# Design review: a minibinder against ribonuclease VapC

## The starting interface

The target is the bacterial ribonuclease VapC: MAELYLLDTNVLVHYVRKSPRGRAVEAKYGLLSTQIIPQICIVTAGELLSLALQWNWGPVMLSRLNDLLIRLVQVPLDYPRLIDAYAAIDSWSLSRGRRMGKNDAWIAAAAAVTGARLLTTDSDFDHLDEVFLKRDRV

The starting design is a 72-residue minibinder: MSWFQNYENLVQALGGNPEAIRERRDFVRDALRELRREYEAGEAKNPEALRFRIEMLEEQEAFLTEVLEEMQ

Structure prediction before any mutation:
Amino acid sequence: MAELYLLDTNVLVHYVRKSPRGRAVEAKYGLLSTQIIPQICIVTAGELLSLALQWNWGPVMLSRLNDLLIRLVQVPLDYPRLIDAYAAIDSWSLSRGRRMGKNDAWIAAAAAVTGARLLTTDSDFDHLDEVFLKRDRV
Amino acid sequence: MSWFQNYENLVQALGGNPEAIRERRDFVRDALRELRREYEAGEAKNPEALRFRIEMLEEQEAFLTEVLEEMQ
């Protein structure tokens, strides 16, 4: 199995919360049980930590969050060609009437430059599918 | 890749495993074949985006080939 996966913030929230959707994703993709280690953009780690503070997560949830983050590969913003991908994705999205969220364009850029399949729970990346990246709506 | 440490993240994602690295390289080669066909056929919604995807996978293929040679 040679597919690489990159996860958006909401997929990680489902994993930390052990939600039914998180369990369904794990059953389908085996993200935590395969040799291939899932990736996130570094901005996703920041988003998730911010949400943990906003939602006042207690010690159990924070422990789960930390345990999850150390099992992932974080894609830094200085990854080869990532800044170029961000500019191309953001400008193209705007030209098509799609203003992407602050961090979504960085996440998309990380998926594009790594060649990883983006796993996302929402439609914010739909216009990029098969153009700049590949994505599964989970 | 001269100075770039960032491709180490790709090896980490593959678990540092030579078999997984070889499988990824083979996967990338297959993906490149299809993307190049699409580009040459003029089928892209955004030819610049498609060329970018091809370039990224070409860099990945070259890097993984070098890693496999070093593991011999």
């Amino acid at each position: 199995m040679a597919e690489l996966y990159l996860l958006d913030t909401n997929v990680l929230v489902h994993y930390v919360r052990k939600s039914p959707r998180g369990r369904a994703v794990e059953a389908k993709y085996g993200l935590l049980s395969t040799q291939i280690i899932p990736q996130i953009c570094i901005v996703t780690a920041g988003e998730l930590l911010s949400l943990a503070l906003q939602w006042n997560w207690g010690p159990v949830m924070l422990s789960r969050l930390n345990d999850l983050l150390i099992r992932l590969v974080q894609v830094p913003l200085d990854y080869p060609r990532l800044i170029d991908a961000y500019a191309a994705i953001d400008s193209w999205s705007l030209s098509r009437g799609r203003r992407m969220g602050k961090n979504d364009a960085w996440i998309a850029a990380a998926a594009a430059v790594t060649g990883a399949r983006l796993l996302t729970t929402d439609s914010d990346f739909d216009h990029l599918d098969e153009v700049f990246l590949k994505r599964d709506r989970v | 890749m001269s100075w770039f440490q960032n491709y180490e993240n790709l090896v980490q994602a593959l678990g540092g495993n030579p078999e997984a690295i070889r499988e990824r390289r083979d996967f990338v080669r297959d993906a490149l074949r299809e993307l190049r066909r699409e580009y040459e056929a003029g089928e892209a919604k955004n030819p610049e985006a498609l060329r970018f995807r091809i370039e990224m996978l070409e860099e990945q293929e070259a890097f993984l080939t070098e890693v496999l040679e070093e593991m011999q």

All structures and outcomes here are computed predictions, not laboratory measurements.

On binder helix 1, A13 makes a backbone-to-backbone hydrogen bond with target I37, and L14 rests against target L4. From helix 2, R24 hydrogen-bonds to the backbone of target A2 and G115. Helix 3 lays A49 and R53 against target F132, and F52 and M56 against target R81 and V113, while E55 and E59 form salt bridges with that arginine.

## Contacts along the three helices

With G15→A + E23→D + R53→F, the binder is predicted to fall far short of the starting design. G15 and E23 only graze the target, while R53 lies against target F132. The variant cannot be placed reliably, so no new contacts explain the loss.

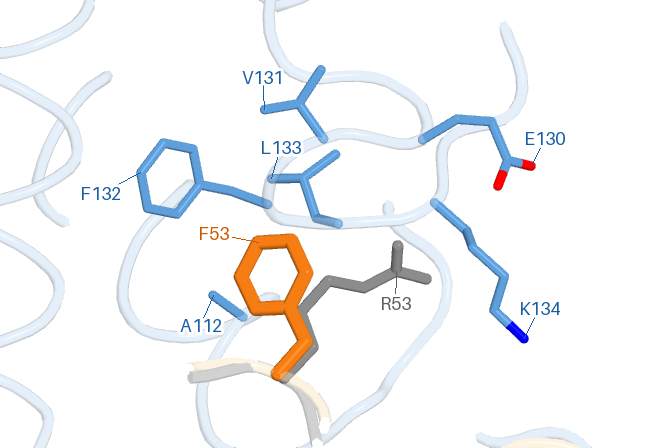
R53→F near target F132, overlaid on the earlier pose, with the old side chain gray, the new one orange and target residues blue. Here and below, any dashes link polar atoms that lie close in one sampled model; the discussion ignores those that don't recur across predictions.

When you put Q12→L + R24→Q + M56→K into the binder, predicted affinity falls sharply. No dependable pose emerges. Glutamine may be too short for the backbone hydrogen bonds of R24, and lysine would bring positive charge beside target R81.

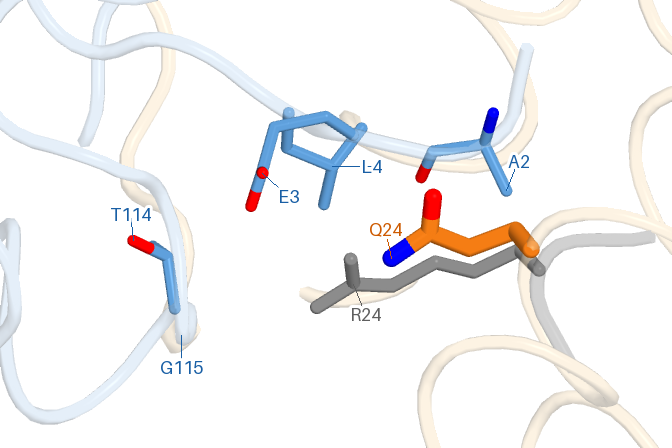
R24→Q near target A2, L4 and G115, overlaid on the earlier pose.

N6→V + A49→L leaves a much weaker predicted binder, with its placement uncertain. N6 originally touches target P80, and A49 fits against target V131 and F132, where leucine may be too bulky.

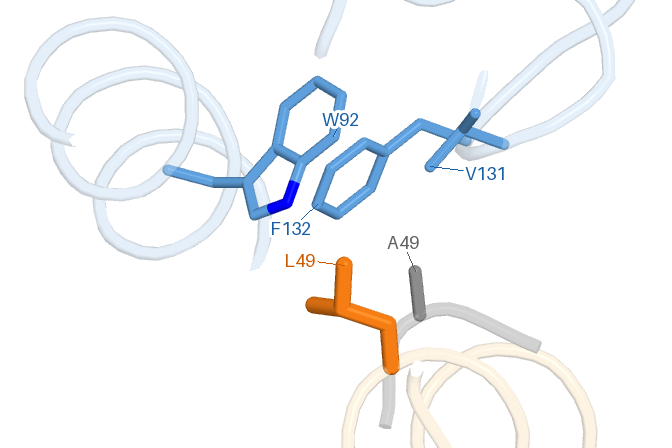
A49→L beside target W92, V131 and F132.

The A13→F + R24→Y + Q60→A variant shows far poorer predicted binding and no settled pose. Alanine cannot keep the hydrogen bond from Q60 to the backbone of target T114, and tyrosine is unlikely to reproduce those of R24.

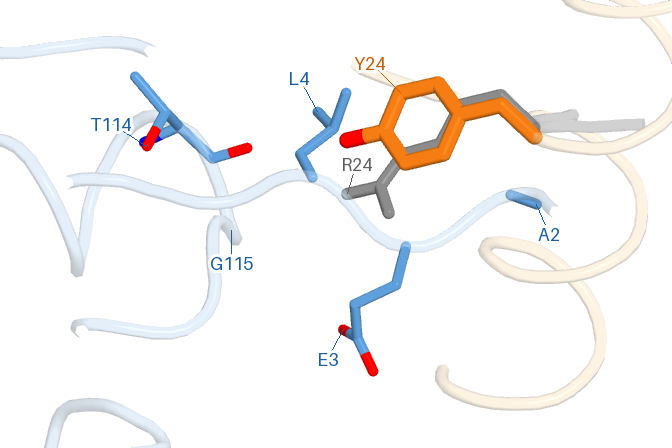
R24→Y near target A2, T114 and G115, overlaid on the earlier pose.

## The binder loops and the surface around target F132

With N6→G + N46→S + E59→L, the binder is predicted to outperform the starting design. G6 only brushes target Y79 and P80, S46 keeps the contact with target W92, and L59 gives up the salt bridge to target R81. These contacts do not explain the gain, though glycine may ease loop strain. All three replacements carry forward.

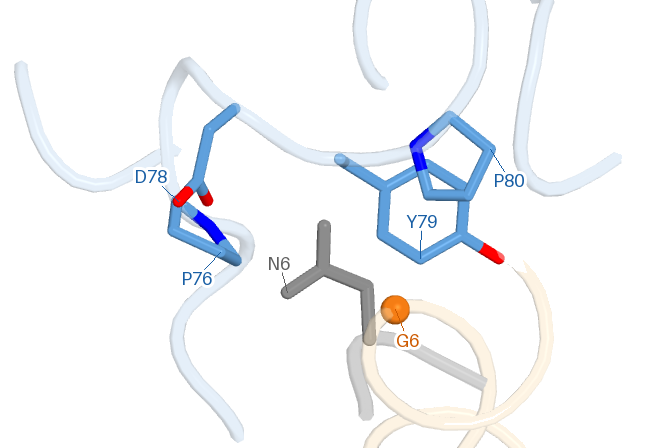
N6→G beside target Y79 and P80.

Put L14→F + A49→L + R53→M into this design, and computed affinity drops steeply. No reliable pose remains. The larger side chains at 14 and 49 may crowd target L4 and F132, respectively. Methionine removes a positive charge near target K134, but any benefit fails to rescue the combination.

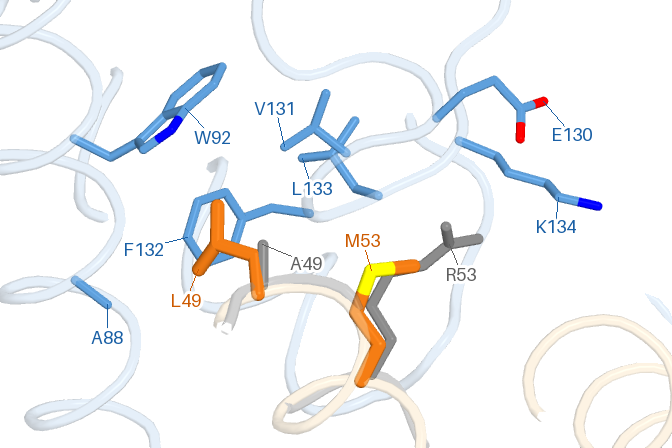
R53→M + A49→L near target V131, F132 and K134, overlaid on the earlier pose.

N9→L + F52→D + R53→E makes the modelled binder much weaker, with no clear placement. Leucine cannot make the hydrogen bond from N9 to the backbone of target Q74. Aspartate puts a charge where F52 covers nonpolar target A85 and V113, probably a costly exchange.

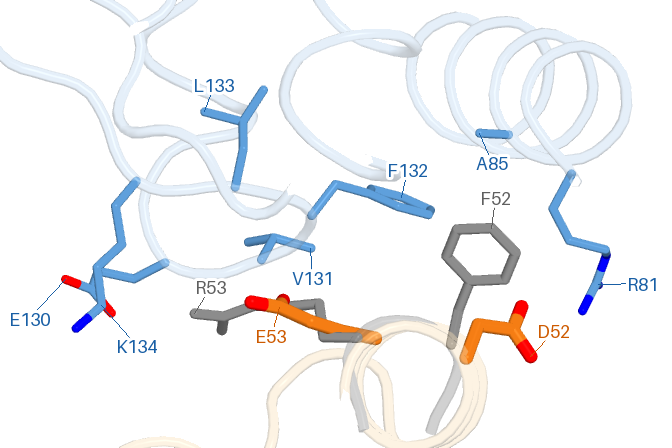
R53→E + F52→D near target R81, A85 and F132, overlaid on the earlier pose.

The L14→E + K45→R + R53→Y variant shows much poorer computed binding and cannot be positioned with confidence. Glutamate seems ill suited to replace the leucine against target L4, and the other replacements may disturb the fit at target V131 and F132.

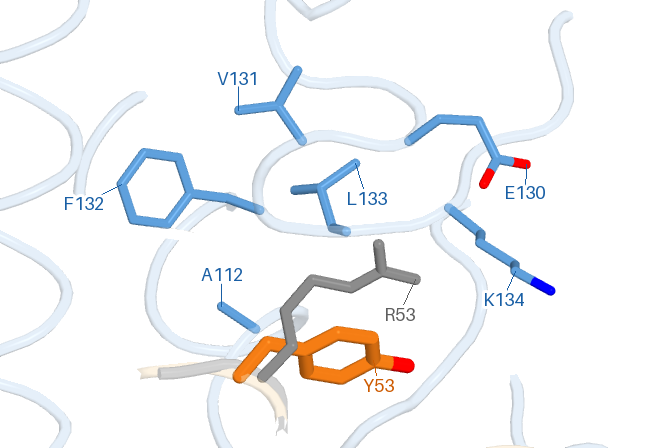
R53→Y near target V131, F132 and K134, overlaid on the earlier pose.

## Around target I36, Y79 and G115

With G6→D + A20→L + L59→E, the binder is predicted to perform like the best design so far. D6 contacts target P80, L20 sits more fully against target Q35 and I36, and E59 restores the salt bridge to target R81. The added contacts bring no clear net benefit, and the replacements are not kept.

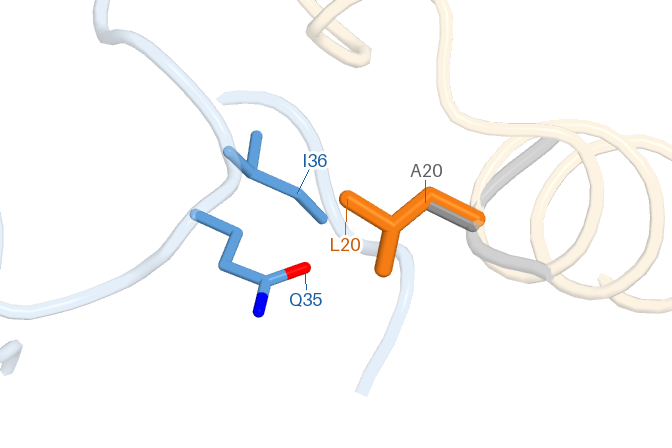
A20→L beside target Q35 and I36.

When you introduce N9→S + L57→F, predicted affinity rises. S9 loses the hydrogen bond to target Q74 and only skims the surface, while F57 reaches target G115 where leucine had no steady contact. Binder R24 gains a hydrogen bond to the backbone of target T114, and binder F27 and F52 now touch target E3 and D84, respectively. A flat ring may suit the exposed backbone at a glycine, but neither replacement is tested alone. Both carry forward.

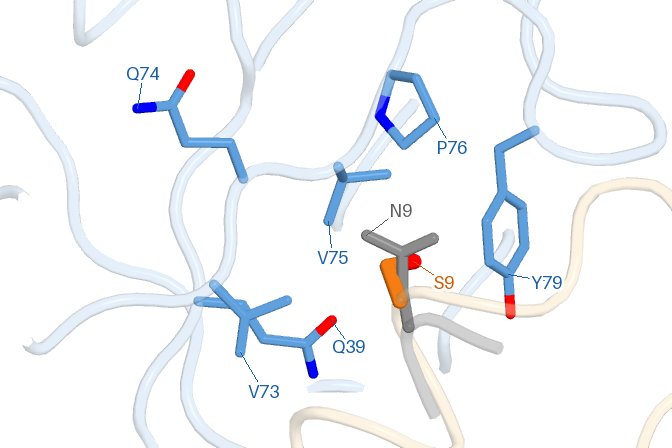
N9→S beside target V73, Q74 and Y79.

G6→V + F52→D + M56→H leaves a far weaker predicted binder, without a trustworthy pose. F52 and M56 both cover target R81 and V113, and polar replacements probably give up that hydrophobic fit.

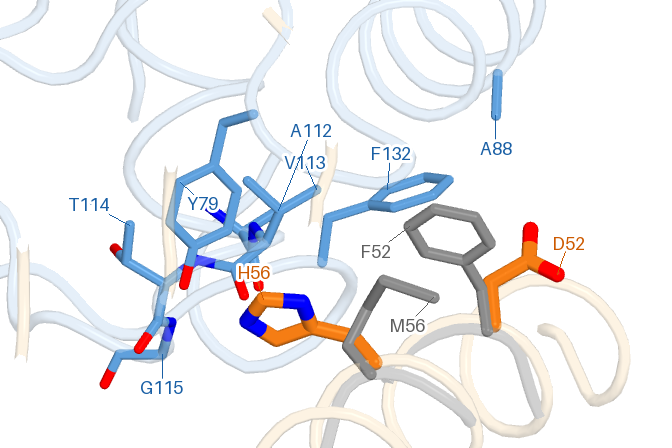
F52→D + M56→H near target V113 and F132, overlaid on the earlier pose.

The Y7→M + L10→I + A31→E variant shows better predicted binding. M7 keeps the contacts with target Y79 and P80. I10 nestles against target L4, Y79 and T114, where leucine made only glancing contact, and E31 adds a salt bridge to target K134. Binder Q5 also gains a hydrogen bond to target D78, though F52 leaves target D84. Closer packing and charge pairing may both contribute, and all three replacements carry forward.

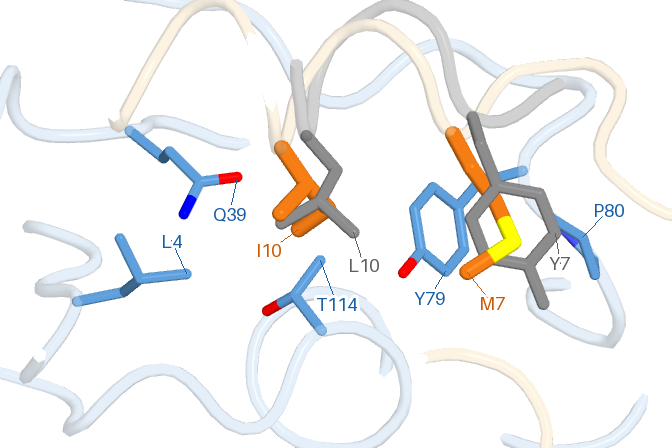
L10→I + Y7→M beside target L4, Y79, P80 and T114.

With F52→Y + F57→P, the binder is predicted to underperform the best design so far. Y52 shifts from target R81 and V113 toward target A88 and F132, while P57 loses target G115 and may distort helix 3. A new salt bridge from binder R53 to target E130 does not compensate.

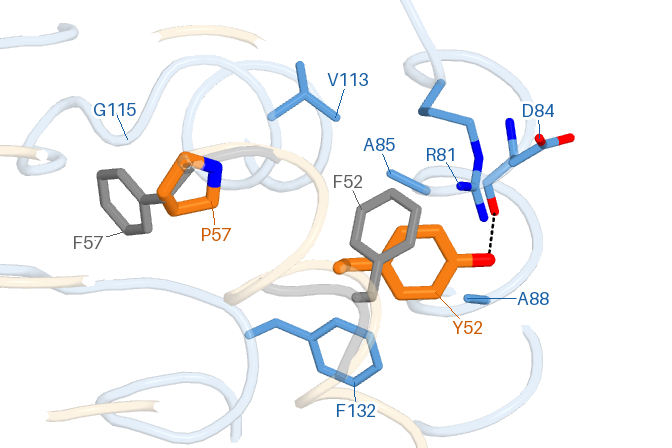
F52→Y + F57→P near target A85, V113, G115 and F132.

## Binder helix 1 and its neighbors

Put G6→E + S9→T + L14→A into the binder, and expected affinity falls a long way. E6 and T9 gain hydrogen bonds to the target's R81 backbone and Y79, respectively. However, A14 scarcely reaches target L4, binder Q5 loses target D78, and M7 loses target Y79. These losses plausibly outweigh the new bonds.

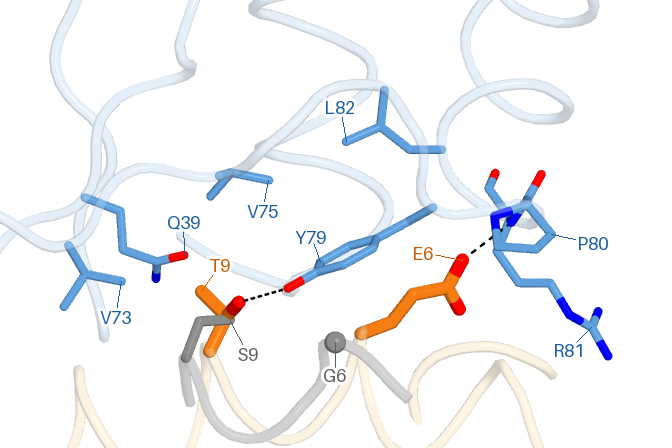
S9→T + G6→E beside target V73, Y79 and R81.

G6→R + I10→Y + A13→Y yields a much weaker modelled binder. R6 forms a salt bridge with target D78, while binder Q5 loses its hold there. Y13 keeps its backbone hydrogen bond and adds target V73, but Y10 loses target Y79 and T114, suggesting that the ring fits less well than isoleucine.

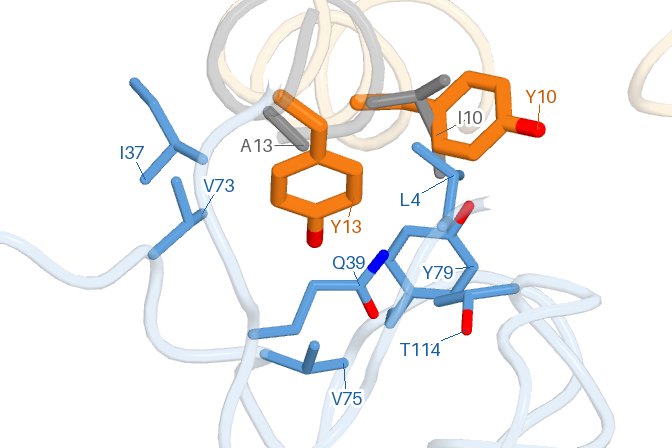
A13→Y + I10→Y beside target L4, I37, V73 and Y79.

The L14→E + G15→R + E23→F variant shows far poorer predicted binding. E14 hydrogen-bonds to the backbone of target I37, R15 finds no steady partner, and F23 lies against target M1, A2 and I36. Binder positions 10 and 14 both lose target L4, which may be the main cost.

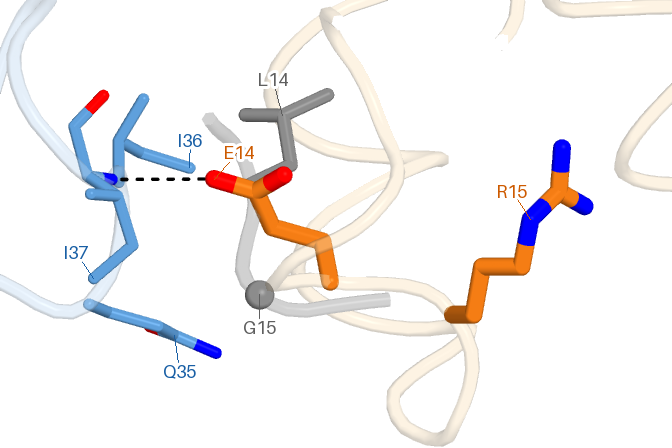
L14→E + G15→R near target Q35, I36 and I37, with the old binder overlaid on the new pose.

With A13→G + E23→A + R53→F, the binder is predicted to fall far behind the best design so far. G13 keeps its bond to target I37 but loses target Q39, and glycine may loosen the helix. A23 stays peripheral, and F53 touches target F132 and L133. Binder R24 loses its hydrogen bond to target G115, although these modest changes do not fully explain so large a drop.

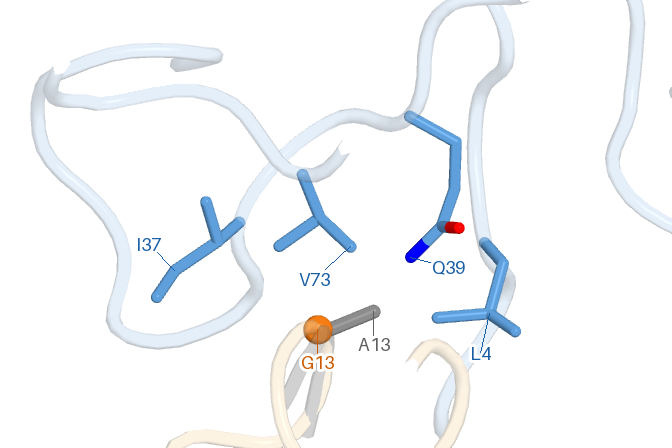
A13→G beside target I37 and Q39.

## The whole interface

The best design overall carries N6→G + Y7→M + N9→S + L10→I + A31→E + N46→S + L57→F + E59→L. It is predicted to bind far better than the start, with a confidently modelled interface.

Its sequence is: MSWFQGMESIVQALGGNPEAIRERRDFVRDELRELRREYEAGEAKSPEALRFRIEMFELQEAFLTEVLEEMQ

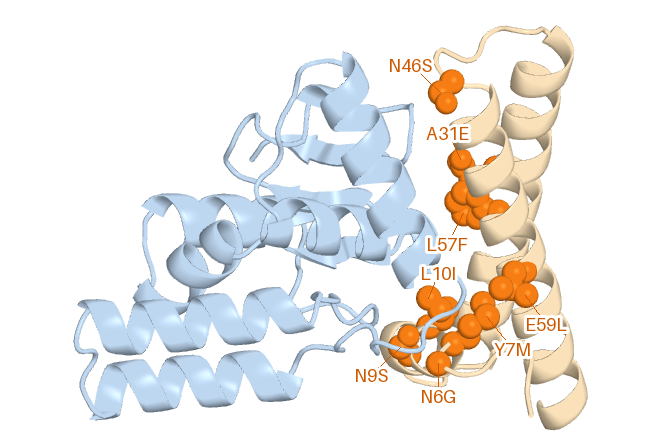
The final complex, with the target pale blue, the binder pale orange and side chains that differ from the start as orange spheres.

The predictions favor medium-sized aliphatic side chains at binder positions 10 and 14 against target L4, alanine at 13 beside target I37, and arginine at 24 to bond with the target backbone. On helix 3, they favor small A49 and long R53 against target F132, with hydrophobic F52 and M56 over target V113. Gains accompany phenylalanine at 57 over target G115, glutamate at 31 opposite target K134, and small residues at 6 and 9.

They disfavor combinations that put charge at binder positions 14 or 52, polar residues at 56, bulk at 13 or 49, or proline in helix 3, as well as those that replace R24 or R53. Because every variant combines replacements, these preferences remain inferences. Overall, the predictions favor preserving the hydrophobic fit and backbone hydrogen bonds before adding contacts at the rim.